# Side-chain swaps in a minibinder for an Asp23/Gls24 family protein

The target is an Asp23/Gls24 family envelope stress response protein from Lachnospiraceae.

Target sequence, possibly a single domain: MAENTFTVEEGVTVTDEVMAAIAGLAASDVEGISYIGNGLTRENISHAGASKLSKGIHIIREEDGSITVRLAVVLKYGYEVPKVCHEIQEKVKTNVTNMTGIQVKEVDIRIASVEVNSTGEQA

Starting binder sequence: NDPAESIRRFLRRFLRFLKDALDRDDEDAIRLFLATARFALRVFERNGGVGPDLLEEAREVMREAEEKLRRMEQ

Structure prediction before any mutation:
Amino acid sequence: MAENTFTVEEGVTVTDEVMAAIAGLAASDVEGISYIGNGLTRENISHAGASKLSKGIHIIREEDGSITVRLAVVLKYGYEVPKVCHEIQEKVKTNVTNMTGIQVKEVDIRIASVEVNSTGEQA
Amino acid sequence: NDPAESIRRFLRRFLRFLKDALDRDDEDAIRLFLATARFALRVFERNGGVGPDLLEEAREVMREAEEKLRRMEQ
């Protein structure tokens, strides 16, 4: 439990779960994401508990007190992958730092898949 | 751009999520978004960027969530 928390200042800590919620909300606002992890979307992220968030959002503590946020995503068909990933990285870095004061060293995006066009998917 | 406005926007969204979770009696979501709102509120109090109306609303919703969680653990 202690290694799952970050001390922001005396008597104030933040958990990995709280940081994952901030990161997930920030990422879910980016156009081009179909879902995060095992099905987190902008519409259902309010239904997520810590267990569901941990399937696709990982907080890694760096030696210098900063964090790396690792995201697993499925992207929508028809979007420019590098552009979507850049927007995710910027949104997550900015929002996590604004809310927690913790520096985000890196946002590492794993693209699990890109959705196929449903009209062109059938054989 | 404005850090204070960004913080207010996040607090409003987290409170909305917490209210929705309360309406559904979703214990896991209530716990998560109560923890998130608590943290956001501590950040806001330290920085002084939250207006008195939003601060009062946040405390009221959080109190409701704490009471509901207490009842659910029985």
């Amino acid at each position: 439990m202690a290694e799952n928390t970050f001390t922001v200042e005396e008597g104030v800590t933040v958990t990995d779960e709280v940081m994952a919620a901030i990161a997930g909300l920030a990422a879910s606002d980016v156009e081009g994401i179909s879902y995060i992890g095992n099905g987190l979307t902008r519409e259902n992220i309010s239904h997520a508990g810590a267990s569901k968030l941990s399937k696709g959002i990982h907080i890694i503590r760096e030696e210098d007190g900063s964090i790396t946020v690792r995201l697993a995503v499925v992207l929508k068909y028809g979007y420019e992958v590098p552009k979507v990933c850049h927007e995710i990285q910027e949104k997550v870095k900015t929002n996590v730092t604004n809310m927690t004061g913790i520096q985000v060293k890196e946002v590492d995006i794993r693209i699990a898949s890109v959705e196929v066009n449903s009209t062109g998917e059938q054989a | 751009n404005d850090p204070a406005e960004s913080i207010r926007r996040f607090l409003r969204r987290f409170l909305r999520f917490l209210k929705d979770a309360l309406d559904r009696d979703d214990e896991d979501a209530i716990r998560l978004f109560l923890a998130t709102a608590r943290f956001a509120l501590r950040v806001f109090e330290r920085n002084g960027g939250v207006g008195p109306d939003l601060l009062e609303e946040a405390r009221e919703v959080m109190r409701e969530a704490e009471e509901k969680l207490r009842r659910m653990e029985q």

All structures and binding changes described here are computed predictions, not laboratory measurements.

## The first helix

The first step is R24N, in the binder's first helix, and predicted affinity is lower. In the starting design, Arg24 lies against the target's His47 and hydrogen bonds both to that residue and to the backbone of the target's Ser46. Asparagine can also form hydrogen bonds, but it is much shorter and may be unable to span the gap. The variant cannot be placed on the target with confidence, so this explanation rests on the old contacts alone. The starting design remains the incumbent, the best design so far and the basis for the next swap.

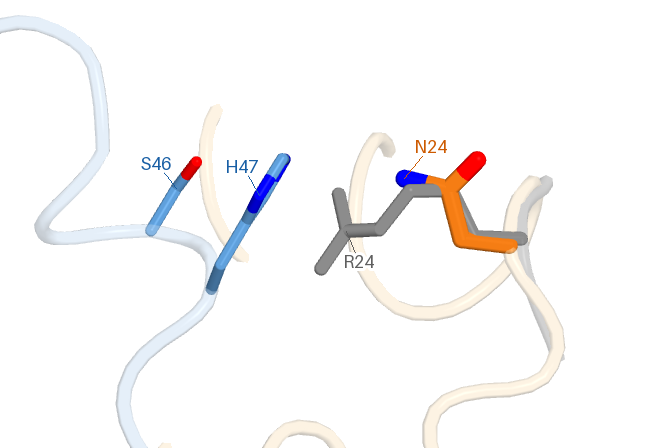
R24N, with the variant laid onto the earlier design's pose, showing the old side chain in gray, the new one in orange and the target's Ser46 and His47 in blue. Throughout, dashed lines are the polar contacts of just the one model drawn; only those that persist from model to model count as bonds in the text.

With F10L, in the same helix, the modelled interface deteriorates. The binder's Phe10 rests against Ile22, Leu25, Asn95 and Met99, a mostly nonpolar patch assembled from helical segments far apart in the target's sequence. Leucine is hydrophobic too, but probably covers less of this surface than a broad ring does. The variant's position on the target is uncertain, and Phe10 stays.

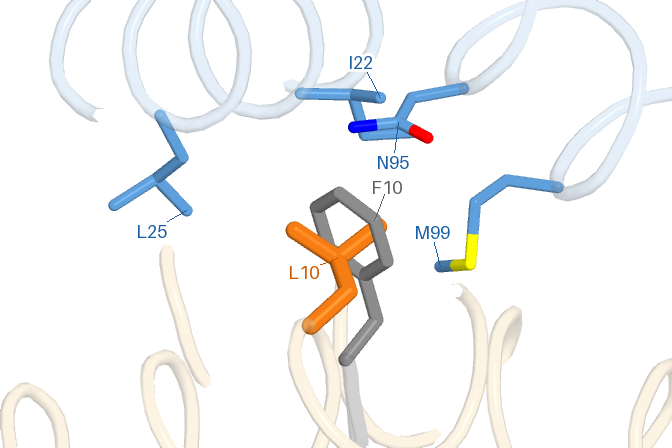
F10L beside the target's Ile22, Leu25, Asn95 and Met99.

Near the binder's amino terminus, D2E gives higher predicted affinity. Neither Asp2 nor Glu2 makes lasting contact with the target, so the contacts do not explain the gain. Glutamate keeps the negative charge and generally suits a helix better than aspartate, which makes an effect on the binder's own structure conceivable. This variant becomes the incumbent.

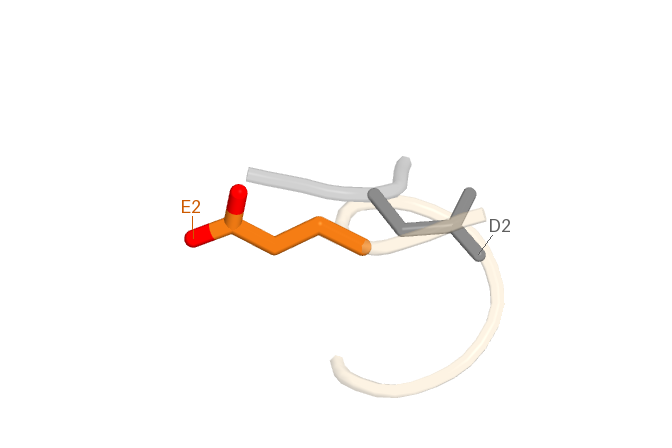
D2E, with no target residue near enough to be drawn.

## Position 33 in the second helix

The next step, F33K, makes predicted affinity much lower. The binder's Phe33 sits against the target's Ser46. Lysine replaces a flat, rigid ring with a flexible chain whose charged tip is costly to shield from water, and this is plausibly a poor fit for the site. No reliable arrangement of the complex emerges, and the swap is discarded.

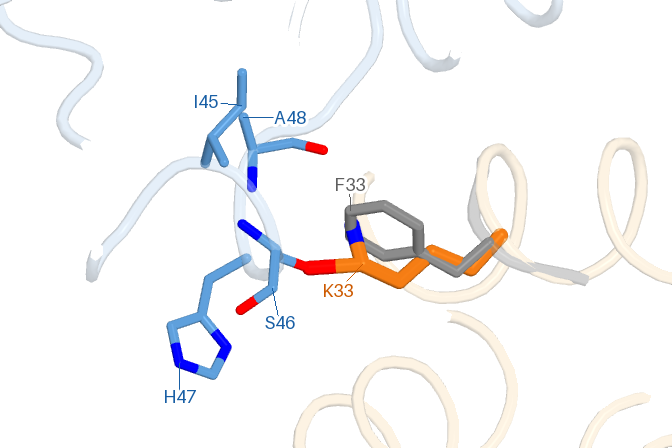
F33K near the target's Ile45, Ser46, His47 and Ala48.

Under D28G + F33P, both in the second helix, the modelled interface deteriorates sharply. In the incumbent, Asp28 only grazes the target's Gly49 and Ser51, while Phe33 supplies the ring against Ser46. Besides removing those side chains, the swaps endanger the helix: glycine makes the backbone more flexible, and proline lacks the amide hydrogen needed for helical hydrogen bonding. The variant has no dependable placement, and the effects of the two swaps cannot be separated. Neither is kept.

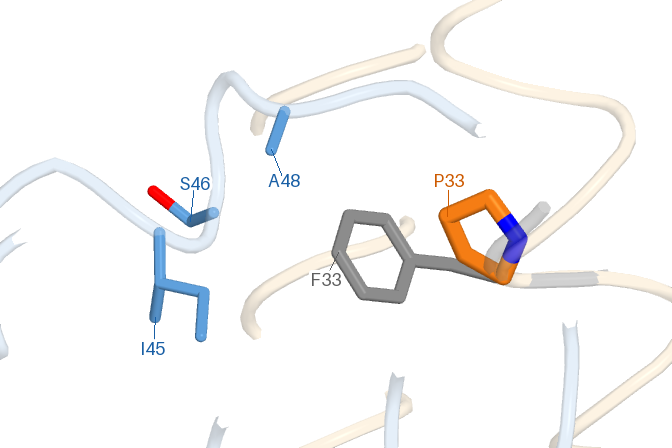
F33P, with the variant laid onto the earlier design's pose, near the target's Ile45, Ser46 and Ala48.

F33W follows, and predicted affinity is much higher. Where phenylalanine meets only the target's Ser46, tryptophan also reaches Ala21 and Leu25, and position 33 now hydrogen bonds to the backbone at Ser46 and Ala48. The indole combines a large nonpolar face with an NH donor, which appears to suit a site where hydrophobic side chains lie next to accessible backbone. The gain comes despite losses elsewhere: the binder's Phe14 leaves the target's Ile22, and its Arg24 gives up the bond to the Ser46 backbone. The new incumbent carries Glu2 and Trp33.

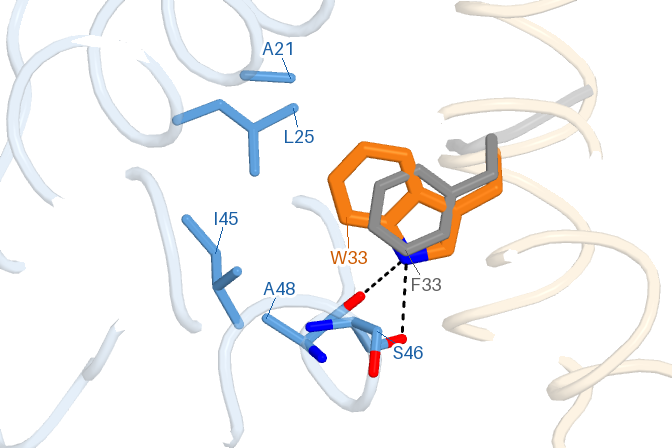
F33W among the target's Ala21, Leu25, Ile45, Ser46 and Ala48.

## Along both helices and the connecting loop

For S6Q + R13P, in the first helix, predicted affinity is much lower. The binder's Ser6 just brushes the target's Asn95, Asn98 and Met99, whereas the longer Gln6 settles against Asn98. Arg13 lies along the target's Leu25 and forms a salt bridge with Asp29, and Pro13 does neither. Elsewhere, the binder's Phe10 loses the target's Ile22, and the binder's Arg42 gains a hydrogen bond to the backbone of the target's Gly11. A proline in mid-helix could distort the segment that presents Phe10, although the paired swaps leave the cause open. The incumbent stands.

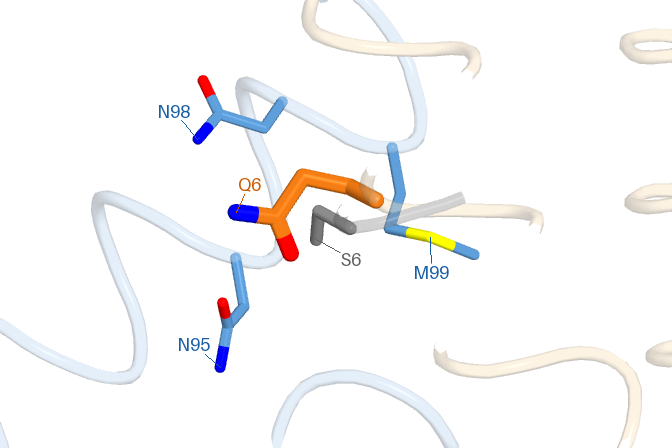
S6Q beside the target's Asn95, Asn98 and Met99.

The modelled interface deteriorates greatly with W33Y, and the variant cannot be positioned reliably. Tyrosine, like tryptophan, is aromatic and can donate a hydrogen bond, but its ring is smaller and its donor points in another direction. It probably cannot both cover the target's Ala21 and Leu25 and reach the backbone at Ser46 and Ala48. Since phenylalanine also fares much worse than tryptophan, the preference seems to be for the indole itself rather than for any aromatic ring. Trp33 is retained.

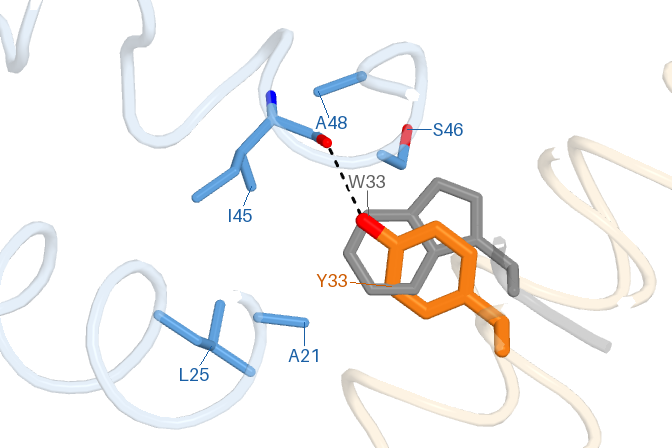
W33Y among the target's Ala21, Leu25, Ile45, Ser46 and Ala48.

In the loop between the binder's first two helices, D26Y leaves predicted affinity lower. Asp26 scarcely reaches the target's His47, while Tyr26 leans against it. The binder's Ala29 also meets His47, its Arg24 hydrogen bonds to that residue, and its Asp20 hydrogen bonds to the target's Ser46. Farther away, the binder's Arg46 stops resting against the target's Glu9. These mostly added contacts do not account for the decline, a reminder that touching more of the target need not improve a design. The swap is dropped.

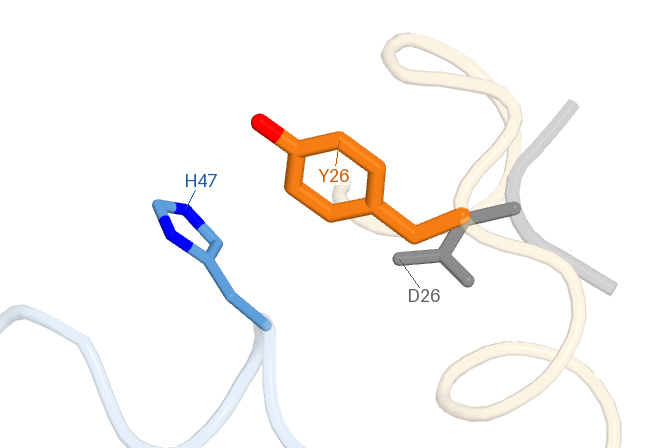
D26Y next to the target's His47.

D20L, in the first helix, leaves predicted affinity essentially unchanged. The binder's Asp20 skims the target's Ser46 and His47, and Leu20 skims only Ser46. An acidic side chain and a hydrophobic one perform alike, presumably because neither engages the target closely. The incumbent keeps Asp20.

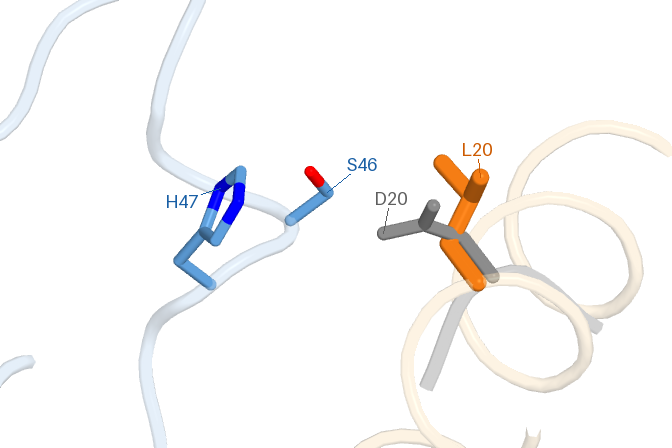
D20L near the target's Ser46 and His47.

When F10L is made in the design that now carries Glu2 and Trp33, predicted affinity is again lower. This time the contacts can be compared. Phe10 spans the target's Ile22, Leu25, Asn95 and Met99, but Leu10 holds only Met99, and the binder's Arg13 also slips off Leu25. The same outcome in two backgrounds supports the inference that this patch needs the breadth of the ring as well as its hydrophobicity. Phe10 remains.

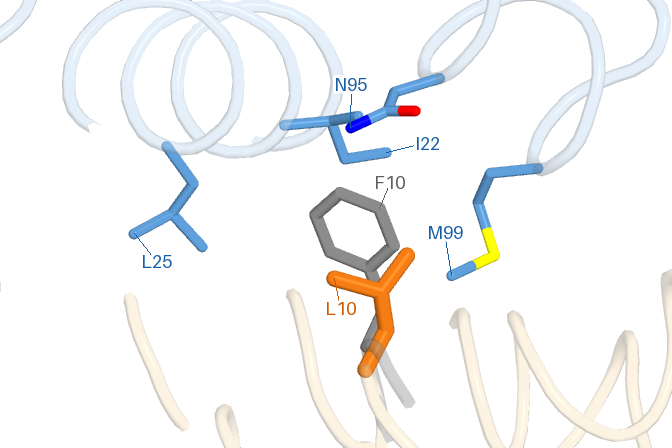
F10L in the Trp33 design, with the target's Ile22, Leu25, Asn95 and Met99.

With S6D, the modelled interface holds about steady. In place of serine's glancing contacts, the binder's Asp6 hydrogen bonds to the target's Asn95 and Asn98 and sits against the latter, while the binder's Arg46 loses its packing with the target's Glu9. A carboxylate is a natural partner for asparagine amides, but such bonds replace bonds to water and may bring little net benefit. Ser6 stays in the incumbent.

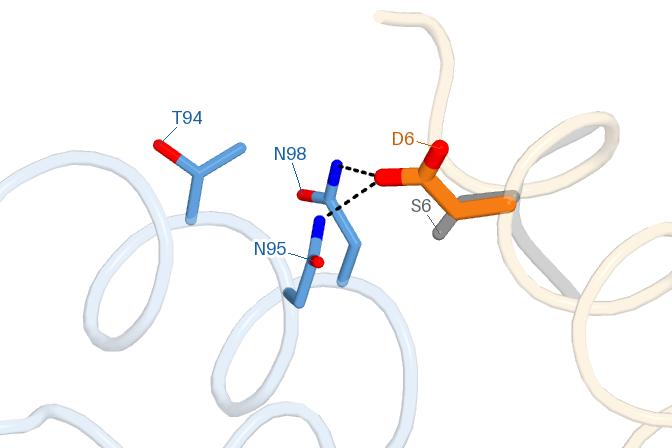
S6D beside the target's Thr94, Asn95 and Asn98.

## The surface around the target's Asn98, Met99 and Leu25

P3R + V43M changes one residue in each of the first two helices, and the modelled interface improves. The binder's Pro3 hardly meets the target's Asn98, whereas Arg3 lies against it and hydrogen bonds to its backbone. The binder's Val43 has only faint contact with the target's Val12 and Met99, whereas the longer, flexible Met43 reaches Val8 on a target strand. Each swap turns a marginal contact into a closer one, and either or both could be responsible. Both join Glu2 and Trp33 in the incumbent.

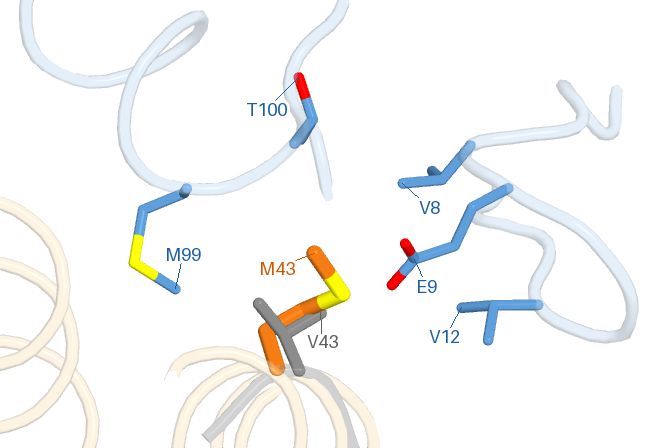
V43M among the target's Val8, Glu9, Val12, Met99 and Thr100.

After R13A, predicted affinity is about the same. The binder's Arg13 forms a salt bridge with the target's Asp29, which disappears when Ala13 is left just grazing Leu25. The bridge therefore seems to contribute little, perhaps because the target's Arg42 lies nearby and carries the same charge as Arg13. Alanine also suits a helix, so the large decline with S6Q + R13P is unlikely to stem from the lost bridge alone. The incumbent retains Arg13.

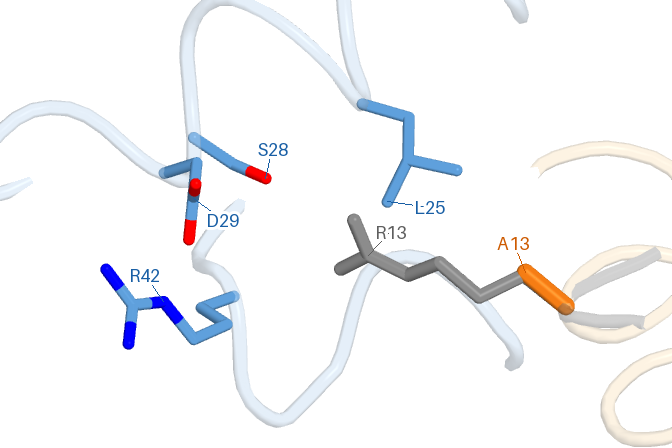
R13A near the target's Leu25, Ser28, Asp29 and Arg42.

Predicted affinity is lower with A40M, in the second helix. The binder's Ala40 makes only slight contact with the target's Met99, and Met40 presses against it. The binder's Ser6 also gains a hydrogen bond to the target's Asn95, and its Met43 gains contact with Val12. Nothing in these contacts explains the result, though a bulky residue could crowd a space that alanine fits comfortably. Ala40 is kept.

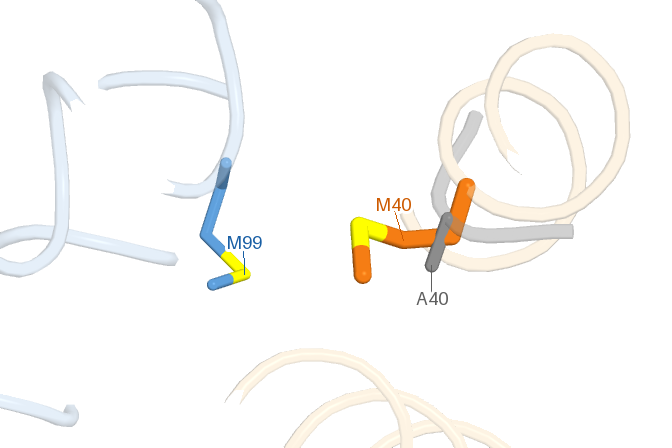
A40M next to the target's Met99.

R3W + F17G, both in the first helix, causes the modelled interface to deteriorate. Like Arg3, Trp3 rests against the target's Asn98 and hydrogen bonds to its backbone. The binder's Phe17, however, covers the target's Leu25, Ile45 and Ser46, and Gly17 keeps only a trace of contact with Ser46. Elsewhere, the binder's Phe14 picks up the target's Ile22 and Met99, and its Arg9 bonds to Asn95. The missing ring, together with glycine's poor fit in a helix, is the likelier cause, but neither swap is tested alone. Neither is adopted.

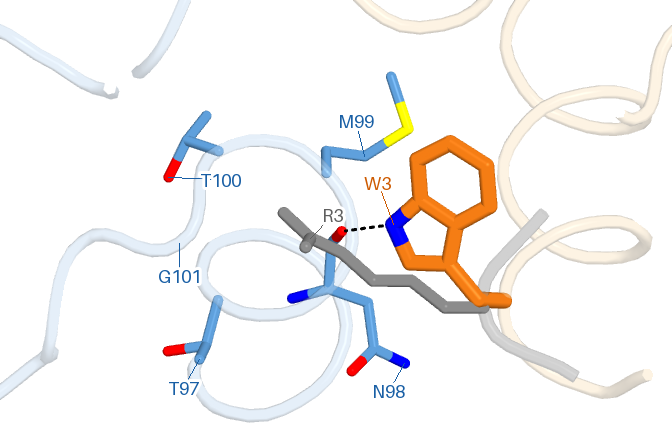
R3W beside the target's Thr97, Asn98, Met99, Thr100 and Gly101.

## What this target wants from a binder

The best design overall carries D2E + P3R + F33W + V43M. Its predicted affinity is much higher than that of the starting design, and its interface is modelled with confidence.

Final binder sequence: NERAESIRRFLRRFLRFLKDALDRDDEDAIRLWLATARFALRMFERNGGVGPDLLEEAREVMREAEEKLRRMEQ

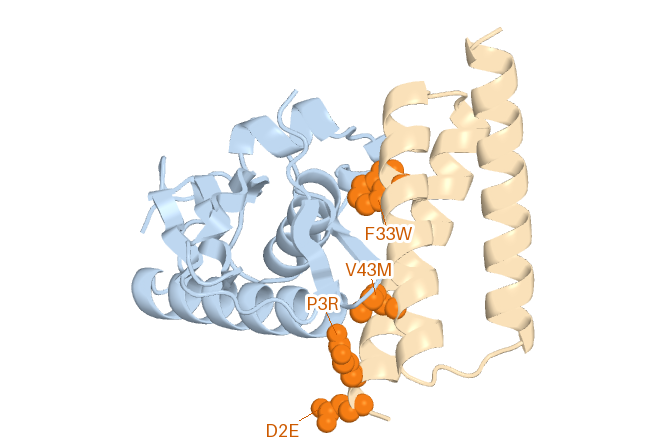
The final complex, with the target in pale blue, the binder in pale orange and the side chains that differ from the start as orange spheres.

The predictions favor a largely hydrophobic face built from two helices. The clearest preference is for tryptophan at binder position 33, which in the final design lies against the target's Ala21 and Ser46 and hydrogen bonds to the backbone at Ser46 and Ala48. Position 10 favors phenylalanine, broad enough to join the target's Ile22, Leu25, Asn95 and Met99. Phe17, over the target's Leu25 and Ile45, also looks worth keeping, though that evidence comes from a paired swap. The binder's Ile7, Phe14, Leu32, Thr36 and Phe39 complete the face, but their preferences are untested.

Around this core, the predictions favor long side chains at selected positions. The binder's Arg24 reaches the target's His47, and Arg3 and Met43, favored as a pair, reach Asn98 and Val8. Glutamate is preferred to aspartate at position 2, without a contact to explain it. Positions 6, 13 and 20 tolerate aspartate, alanine and leucine respectively, with little predicted change.

The predictions argue against smaller rings or lysine at position 33, leucine at 10, asparagine at 24, tyrosine at 26 and methionine at 40. Every variant that introduces proline or glycine into an interface helix also fares worse, though always with a second swap present. Fitting the target's nonpolar patches and the backbone beside them appears to matter more than simply adding contacts.